# Nanobody mutations at the interface with an octopus dioxygenase-like protein

The target is the 2-aminoethanethiol dioxygenase-like protein of Octopus vulgaris.

Target sequence: MSLLQLIGKAAYKCILSSNKKSDFQELKNLFSRVQKSDLNFTACSDYDLDKYRQIFLQIFEDTKIMAFIVILAENARIPLHDHHQMNGFVKIIEGCAKVETFTPVKEGRSPSEIICRRELEGEITSETKSCLTLSPNFGNIHQLSAINGPCAFFDILFPPYESDCLADIWKDIRERIKYRGKIFWGKANIGNFGFEWIDG

Starting nanobody, numbered sequentially along the chain: DVQLQASGGGSVQAGGSLRLSCVASQNILPFYLVGWYRQVPGSQRERVALIRFLRTKYAGSVEGRFTISRDNAKNSIYLQMNNLKPEDSAVYYCRAGGYLGYWGQGTQVTVSS

Folding the sequences together gives this model.
Amino acid sequence: MSLLQLIGKAAYKCILSSNKKSDFQELKNLFSRVQKSDLNFTACSDYDLDKYRQIFLQIFEDTKIMAFIVILAENARIPLHDHHQMNGFVKIIEGCAKVETFTPVKEGRSPSEIICRRELEGEITSETKSCLTLSPNFGNIHQLSAINGPCAFFDILFPPYESDCLADIWKDIRERIKYRGKIFWGKANIGNFGFEWIDG
Amino acid sequence: DVQLQASGGGSVQAGGSLRLSCVASQNILPFYLVGWYRQVPGSQRERVALIRFLRTKYAGSVEGRFTISRDNAKNSIYLQMNNLKPEDSAVYYCRAGGYLGYWGQGTQVTVSS
């Protein structure tokens, strides 16, 4: 069974167990092992990053899981955003990223204000042994930017609980987790929301 | 800032159809929770339809008649509204995101009996 197939099984196990801590940790360990060869990904230089500052490569998507590769030109970023009510895992597979992650604590004075706790501010490379994680209550708001050259990362998103039959879901993920190389092209320029921070 | 521009509203007879469009200024919609809301004057906005990945959810009053869809290449969200009823008359708004959400400007839908 390929590493991607094992990751898919582990993600569905997290969904089925309503994000049991041991299942989440098992997936974290598997996801941290991902390398370019597991994704049939060669290099950022295969892409026209002068024309497209962000590139999204869809690997897999169904009703519960989305998996994709993001490629960022040097100094391009995925601006501050969230994955409300989702688990997420991010592994840098080429280059270096500057990352900031935050946990929402309470609503601010307006719809554009969210009071957060900063969880991480740092640099992560393809040589970093672990992966980034997020959940509904931890690190769910974040931004990443490519530094010291272009950067690529592998990302998986899925809900922390299940509402459907186990057998059908398990069968589907085995077929859908295999890398298929579906490409989306686009230009991205993402604006910021204002924040009040709680330093801790 | 992400800007959302909603369009496609108008007047239609009961039983008719309309297709609303919402275009985003930035192309990060693939992993956003996106949706349509509506508001009648004097009332709170109500959720009409949501989509994230391949999952959709609808208000019970519109299920089977409305279809939300997304075109990531065009940074666009659509609401196909079929078999429209007078009670569907409202200003319709699109929204993208969760905590860091963005609202579109409304587009008026008026259904006459």

All structures and effects reported here come from computational prediction of the interface, and none is measured.

## CDR3 and the neighbouring loops

The Tyr99His/Leu100Met/Tyr102Pro candidate is set against the starting nanobody, the initial template, and its predicted binding is far inferior. In the template, binder Tyr99 lies against target Asp82, His84, Pro104, Ile114 and Ile141, Leu100 meets target Leu80 and His81, and both hydrogen-bond through their backbones to target Asp82. Binder Tyr102 has no stable partner. The candidate cannot be placed reliably, and no single mutation can be blamed.

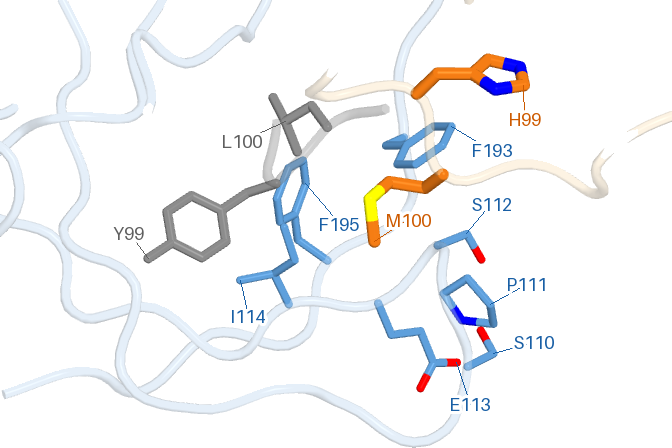
Tyr99His and Leu100Met overlaid on the earlier pose near target Ser112, Glu113 and Ile114, with old side chains gray, new ones orange and target residues blue. Throughout, dashed lines are the polar contacts of just the one model drawn; the text counts only contacts that most of the models share.

Under Asn27Leu, Arg52Gln and Arg55Ser, predicted binding is better, and this candidate becomes the template. In CDR2, Gln52 stays against target Met86 but lacks the arginine's hydrogen bond to the target His84 backbone. Ser55 bonds to the backbone of target Thr63 and removes a positive charge near target Lys64, which may relieve repulsion. CDR1 position 27 only grazes the target before and after, although nearby Ile28 gains contact with target Gln54. The individual contributions are not separated here.

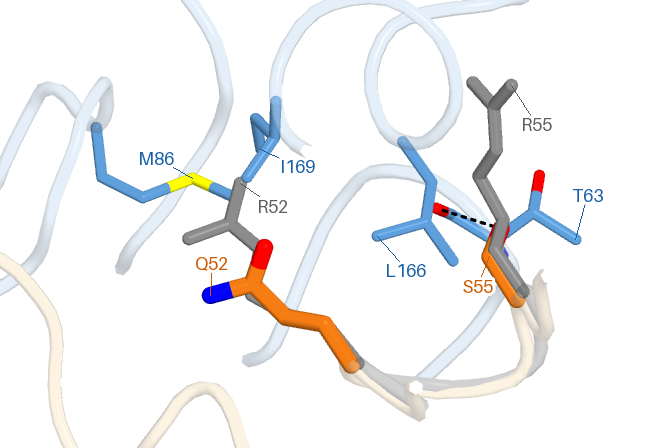
Arg52Gln and Arg55Ser near target Thr63, Met86 and Leu166, with the old binder overlaid on the new pose.

According to the structural model, Phe53Asp greatly decreases binding. The CDR2 phenylalanine sits among target Glu61, Lys64, Ile65, Met66, Met86 and Leu157, whereas aspartate only brushes the methionines, and the binder shifts. A short, charged side chain probably suits this largely nonpolar pocket poorly, especially beside an acidic residue.

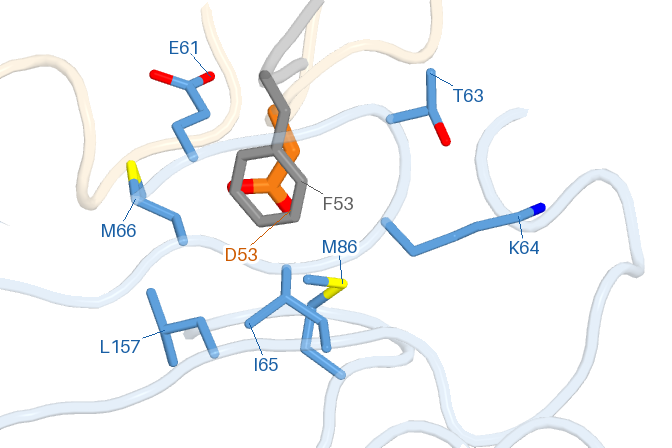
Phe53Asp among target Glu61, Ile65, Met66, Met86 and Leu157.

The predicted affinity conferred by Leu100Thr exceeds that of the template, and the mutation is carried forward. Threonine preserves the CDR3 contacts with target Leu80 and His81 and the backbone bond to Asp82. It also reaches target Tyr179 and adds hydrogen bonds to the side chain and backbone of Asp82. A compact, β-branched residue appears to fit here, with the hydroxyl a plausible further benefit.

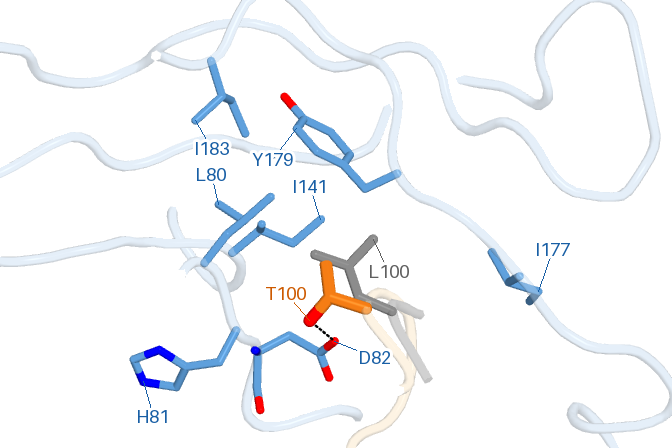
Leu100Thr beside target Leu80, His81, Asp82 and Tyr179.

## CDR1 and CDR2

Within the binder, Pro30Val decreases predicted affinity. The CDR1 proline rests on target Phe56 and Met66, while valine finds no lasting contact, and binder Ile28 loses target Gln54. Proline restricts the backbone, so it may hold the loop in a shape that matches this surface.

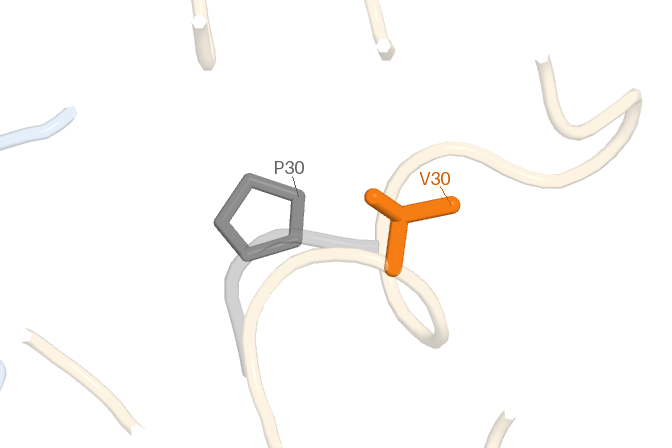
Pro30Val with the old binder overlaid on the new pose and no target residue close enough to draw.

The Tyr32Ser/Thr56Val candidate is predicted to bind more tightly than the template, and replaces it. Ser32 gives up the tyrosine's contact with target His81, and position 56 only skims target Leu166 with either side chain, so the local contacts do not explain the gain. The binder shifts, however: its Gln26 and the Leu27 backbone now hydrogen-bond to target Gln54, while its Ile28 leaves target Gln54, Phe56 and Val70. This rearrangement of CDR1 may be responsible, but neither mutation is tested alone.

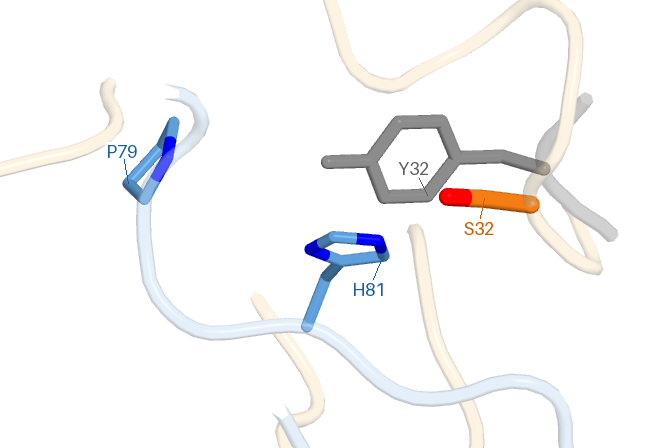
Tyr32Ser near target Pro79 and His81.

## CDR3 and the surface around target Asp82

Set against the template, the Phe53Tyr/Tyr99Phe/Tyr102Leu candidate shows far inferior predicted binding. It adds a hydroxyl at the residue occupying the target's Met66 and Met86 pocket, removes one from binder Tyr99, and replaces Tyr102, which in this template bonds to the target Leu80 backbone. No dependable pose emerges, so the cost of each mutation is unknown.

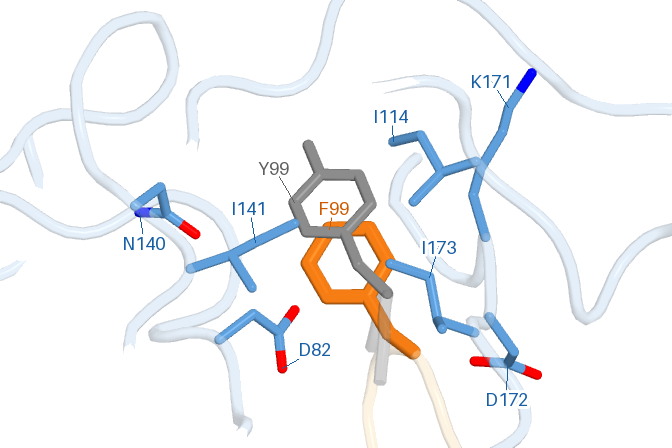
Tyr99Phe near target Asp82, Ile114, Asn140 and Ile141.

Under Gly98Ser, Thr100Ile and Gly101Ser, predicted binding is essentially unaffected, and the template stands. Binder Ile100 loses the threonine's side-chain bonds to target Asp82 but keeps the backbone bond and the packing, adding target Ile141. Ser98 gains a hydrogen bond to target His84, and Ser101 has no consistent partner. Gains may offset losses, or β-branched shape may matter more at position 100 than the hydroxyl does.

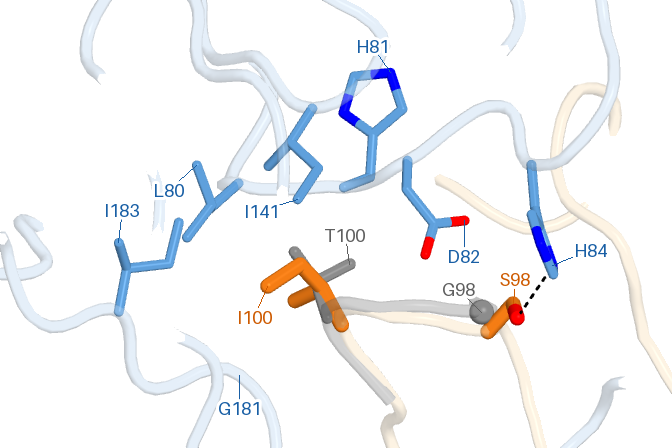
Thr100Ile and Gly98Ser beside target Leu80, His81, Asp82, His84 and Ile141.

In the structural model, Leu33Glu, Gly98Arg and Thr100Ser together sharply decrease binding. Binder Glu33 loses the leucine's nonpolar contact with target Ile169, and Ser100 only grazes target Leu80, His81 and Asp82. Arg98 keeps its backbone bond to target Asp82 and leans on His84, but the binder shifts, and its framework residues Tyr37 and Arg47 lose contacts. A hydroxyl at position 100 seems insufficient in this combination, though any of the mutations could drive the loss.

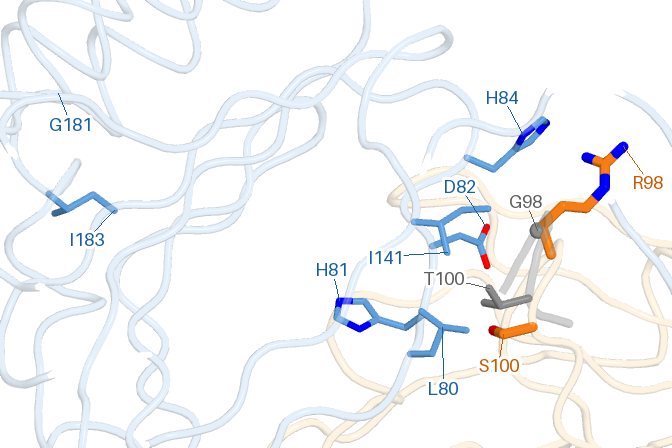
Thr100Ser and Gly98Arg near target Leu80, His81, Asp82 and His84.

The computed affinity conferred by Gly101Asn roughly equals that of the template, which is retained. Glycine and asparagine both lie at the fringe of target Arg180 and Gly181, with asparagine also brushing Tyr179. The added amide apparently finds little to engage.

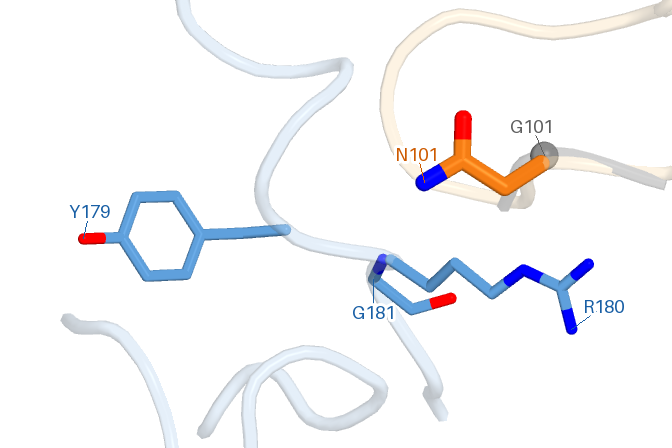
Gly101Asn near target Tyr179, Arg180 and Gly181.

Within the binder, Gln26Asp with Thr100His greatly decreases predicted affinity. Position 26 leaves target Gln54 and Pro79 for Tyr179, while position 100 abandons its hydrogen bonds to target Asp82 and lands on Ser112 as the pose shifts. Histidine may fit the threonine's site poorly, but its effect cannot be separated from that of the new charge in CDR1.

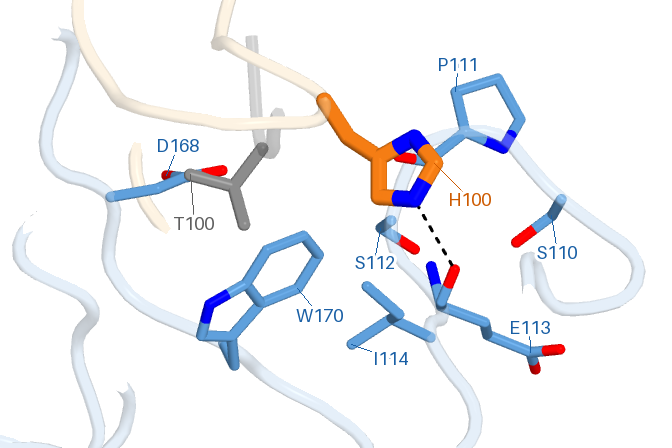
Thr100His near target Pro111, Ser112 and Glu113, with the old binder overlaid on the new pose.

The Tyr99Leu candidate is expected to bind about as tightly as the template, and is not adopted. Despite a shift in pose, leucine keeps the backbone bond to target Asp82 and still lies against Asp82, His84 and Ile141. It no longer reaches target Pro104 or Ile114, which suggests that these contacts and the aromatic ring are dispensable.

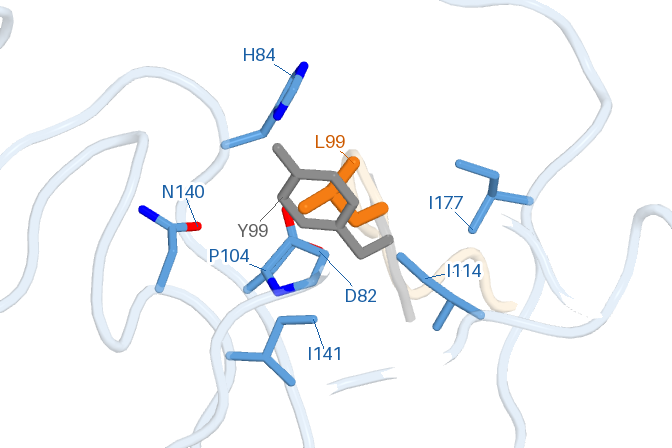
Tyr99Leu among target Asp82, His84, Pro104, Ile114 and Ile141.

## The target's Leu166 helix and Phe56 strand

According to the structural model, Leu33Pro greatly decreases binding. Binder Leu33 rests on target Ile169, whereas proline meets target Trp170 in a different binding pose. Proline lacks a backbone amide hydrogen and limits backbone angles, so it may distort the end of CDR1 in addition to removing the leucine's packing.

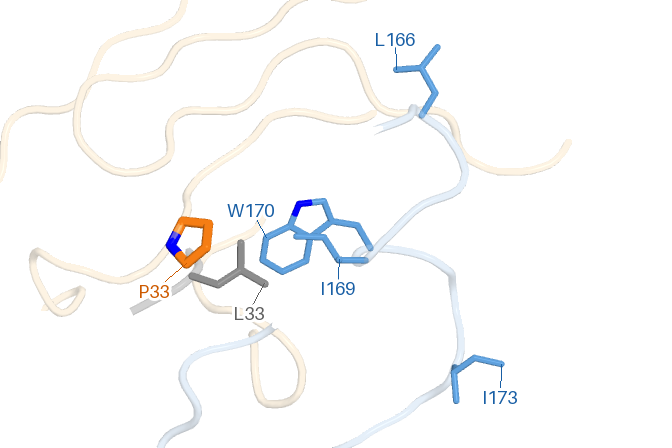
Leu33Pro beside target Leu166, Ile169, Trp170 and Ile173.

The predicted affinity conferred by Leu27Pro, Phe53Ile and Gly97Arg trails far behind that of the template. There, binder Leu27 nestles against target Gln54, Phe56, Val70 and Ile78, Phe53 occupies its pocket, and Gly97 just reaches target Asp82. The candidate has no reliable placement. A constrained CDR1 backbone, loss of the aromatic ring and crowding in CDR3 are all possible causes.

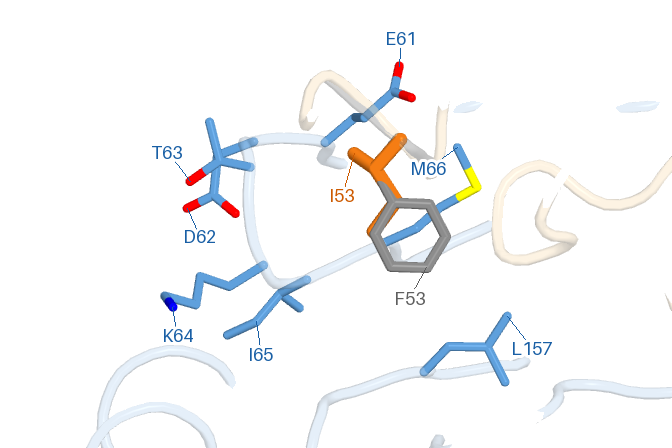
Phe53Ile overlaid on the earlier pose near target Glu61, Lys64, Ile65, Met66 and Leu157.

Within the binder, Pro30Leu, Leu54His and Ser55Asn together decrease modelled affinity. Leu30 still touches target Phe56, and Asn55 keeps target Leu166 but loses Thr63. His54 bonds to target Glu61 and the Asp62 backbone, replacing the leucine's main-chain pairing with Asp62. Elsewhere, binder Leu27 loses target Ile78 and binder Phe31 loses target Phe56. The new polar bonds may fail to repay disturbed packing, consistent with a shaping role for Pro30, although no mutation is isolated.

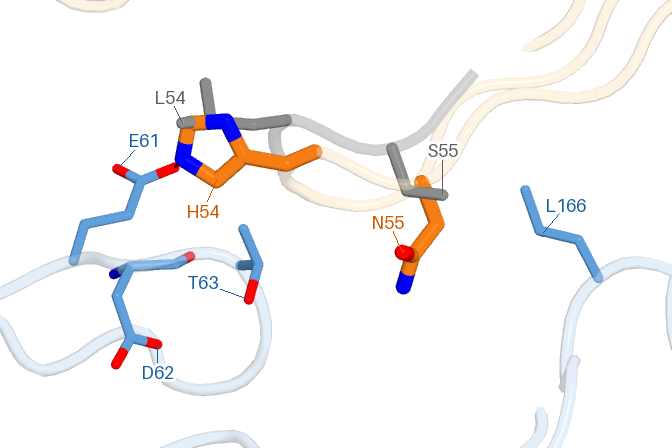
Leu54His and Ser55Asn beside target Glu61, Asp62, Thr63 and Leu166.

The Ser55Tyr/Gly101His/Tyr102Ser candidate is predicted to bind much less tightly than the template. It puts a large ring where binder Ser55 meets target Thr63 and Leu166, enlarges position 101 near target Arg180, and removes the tyrosine that bonds to the target Leu80 backbone. Its pose is too uncertain to show whether crowding or the missing tyrosine matters more.

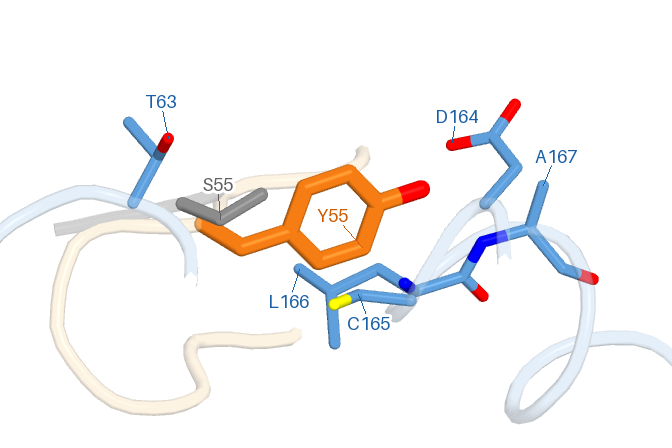
Ser55Tyr overlaid on the earlier pose near target Thr63, Cys165 and Leu166.

The Leu27Asn reversion is set against the template, and its predicted binding is inferior. Asparagine keeps the backbone bond to target Gln54 and adds a bond to that residue's main chain, but loses target Phe56, Val70 and Ile78. This isolates a benefit of binder Leu27 in this template, most likely from covering that hydrophobic patch.

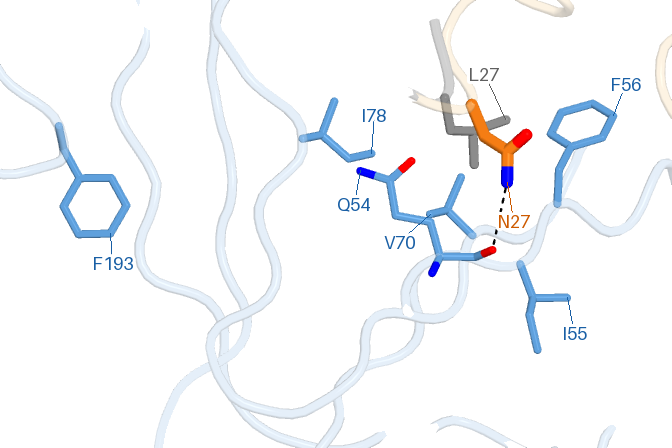
Leu27Asn beside target Gln54, Phe56, Val70 and Ile78.

## The whole interface

The best design carries Asn27Leu, Tyr32Ser, Arg52Gln, Arg55Ser, Thr56Val and Leu100Thr. Its interface is modelled with confidence, and its predicted binding is far better than that of the starting nanobody.

Final sequence: DVQLQASGGGSVQAGGSLRLSCVASQLILPFSLVGWYRQVPGSQRERVALIQFLSVKYAGSVEGRFTISRDNAKNSIYLQMNNLKPEDSAVYYCRAGGYTGYWGQGTQVTVSS

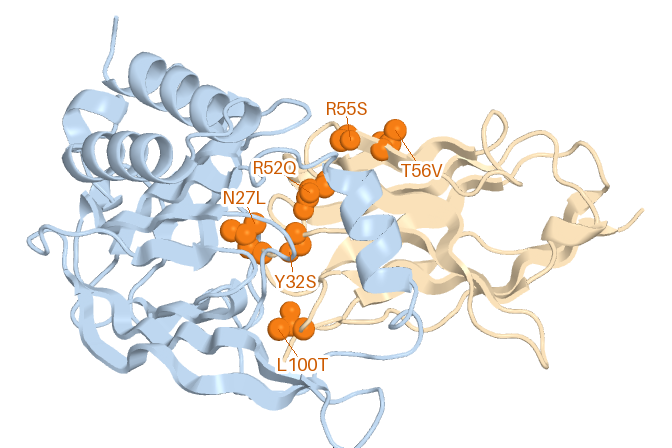
The final complex, with the target pale blue, the binder pale orange and the side chains that differ from the start as orange spheres.

The predictions favor hydrophobic anchors in CDR1 and CDR2: leucine at binder position 27 for target Phe56, Val70 and Ile78, leucine at 33 for target Ile169, and phenylalanine at 53 for the pocket lined by target Met66, Met86 and Leu157. Proline is preferred at 30. In CDR3, they favor backbone hydrogen bonds from positions 98 to 100 to target Asp82, with a β-branched residue such as threonine at 100. Position 99 accepts tyrosine or leucine, and 101 accepts glycine or asparagine. Serine at 32 and 55, glutamine at 52, valine at 56 and tyrosine at 102 are supported only by combined mutations. Binder Phe31 and the framework contacts also line the interface but are untested.

The predictions argue against aspartate at 53, proline at 33, valine at 30 and asparagine at 27. More broadly, they disfavor giving up nonpolar packing in CDR1 for extra hydrogen bonds, and combinations that pull position 100 away from target Asp82.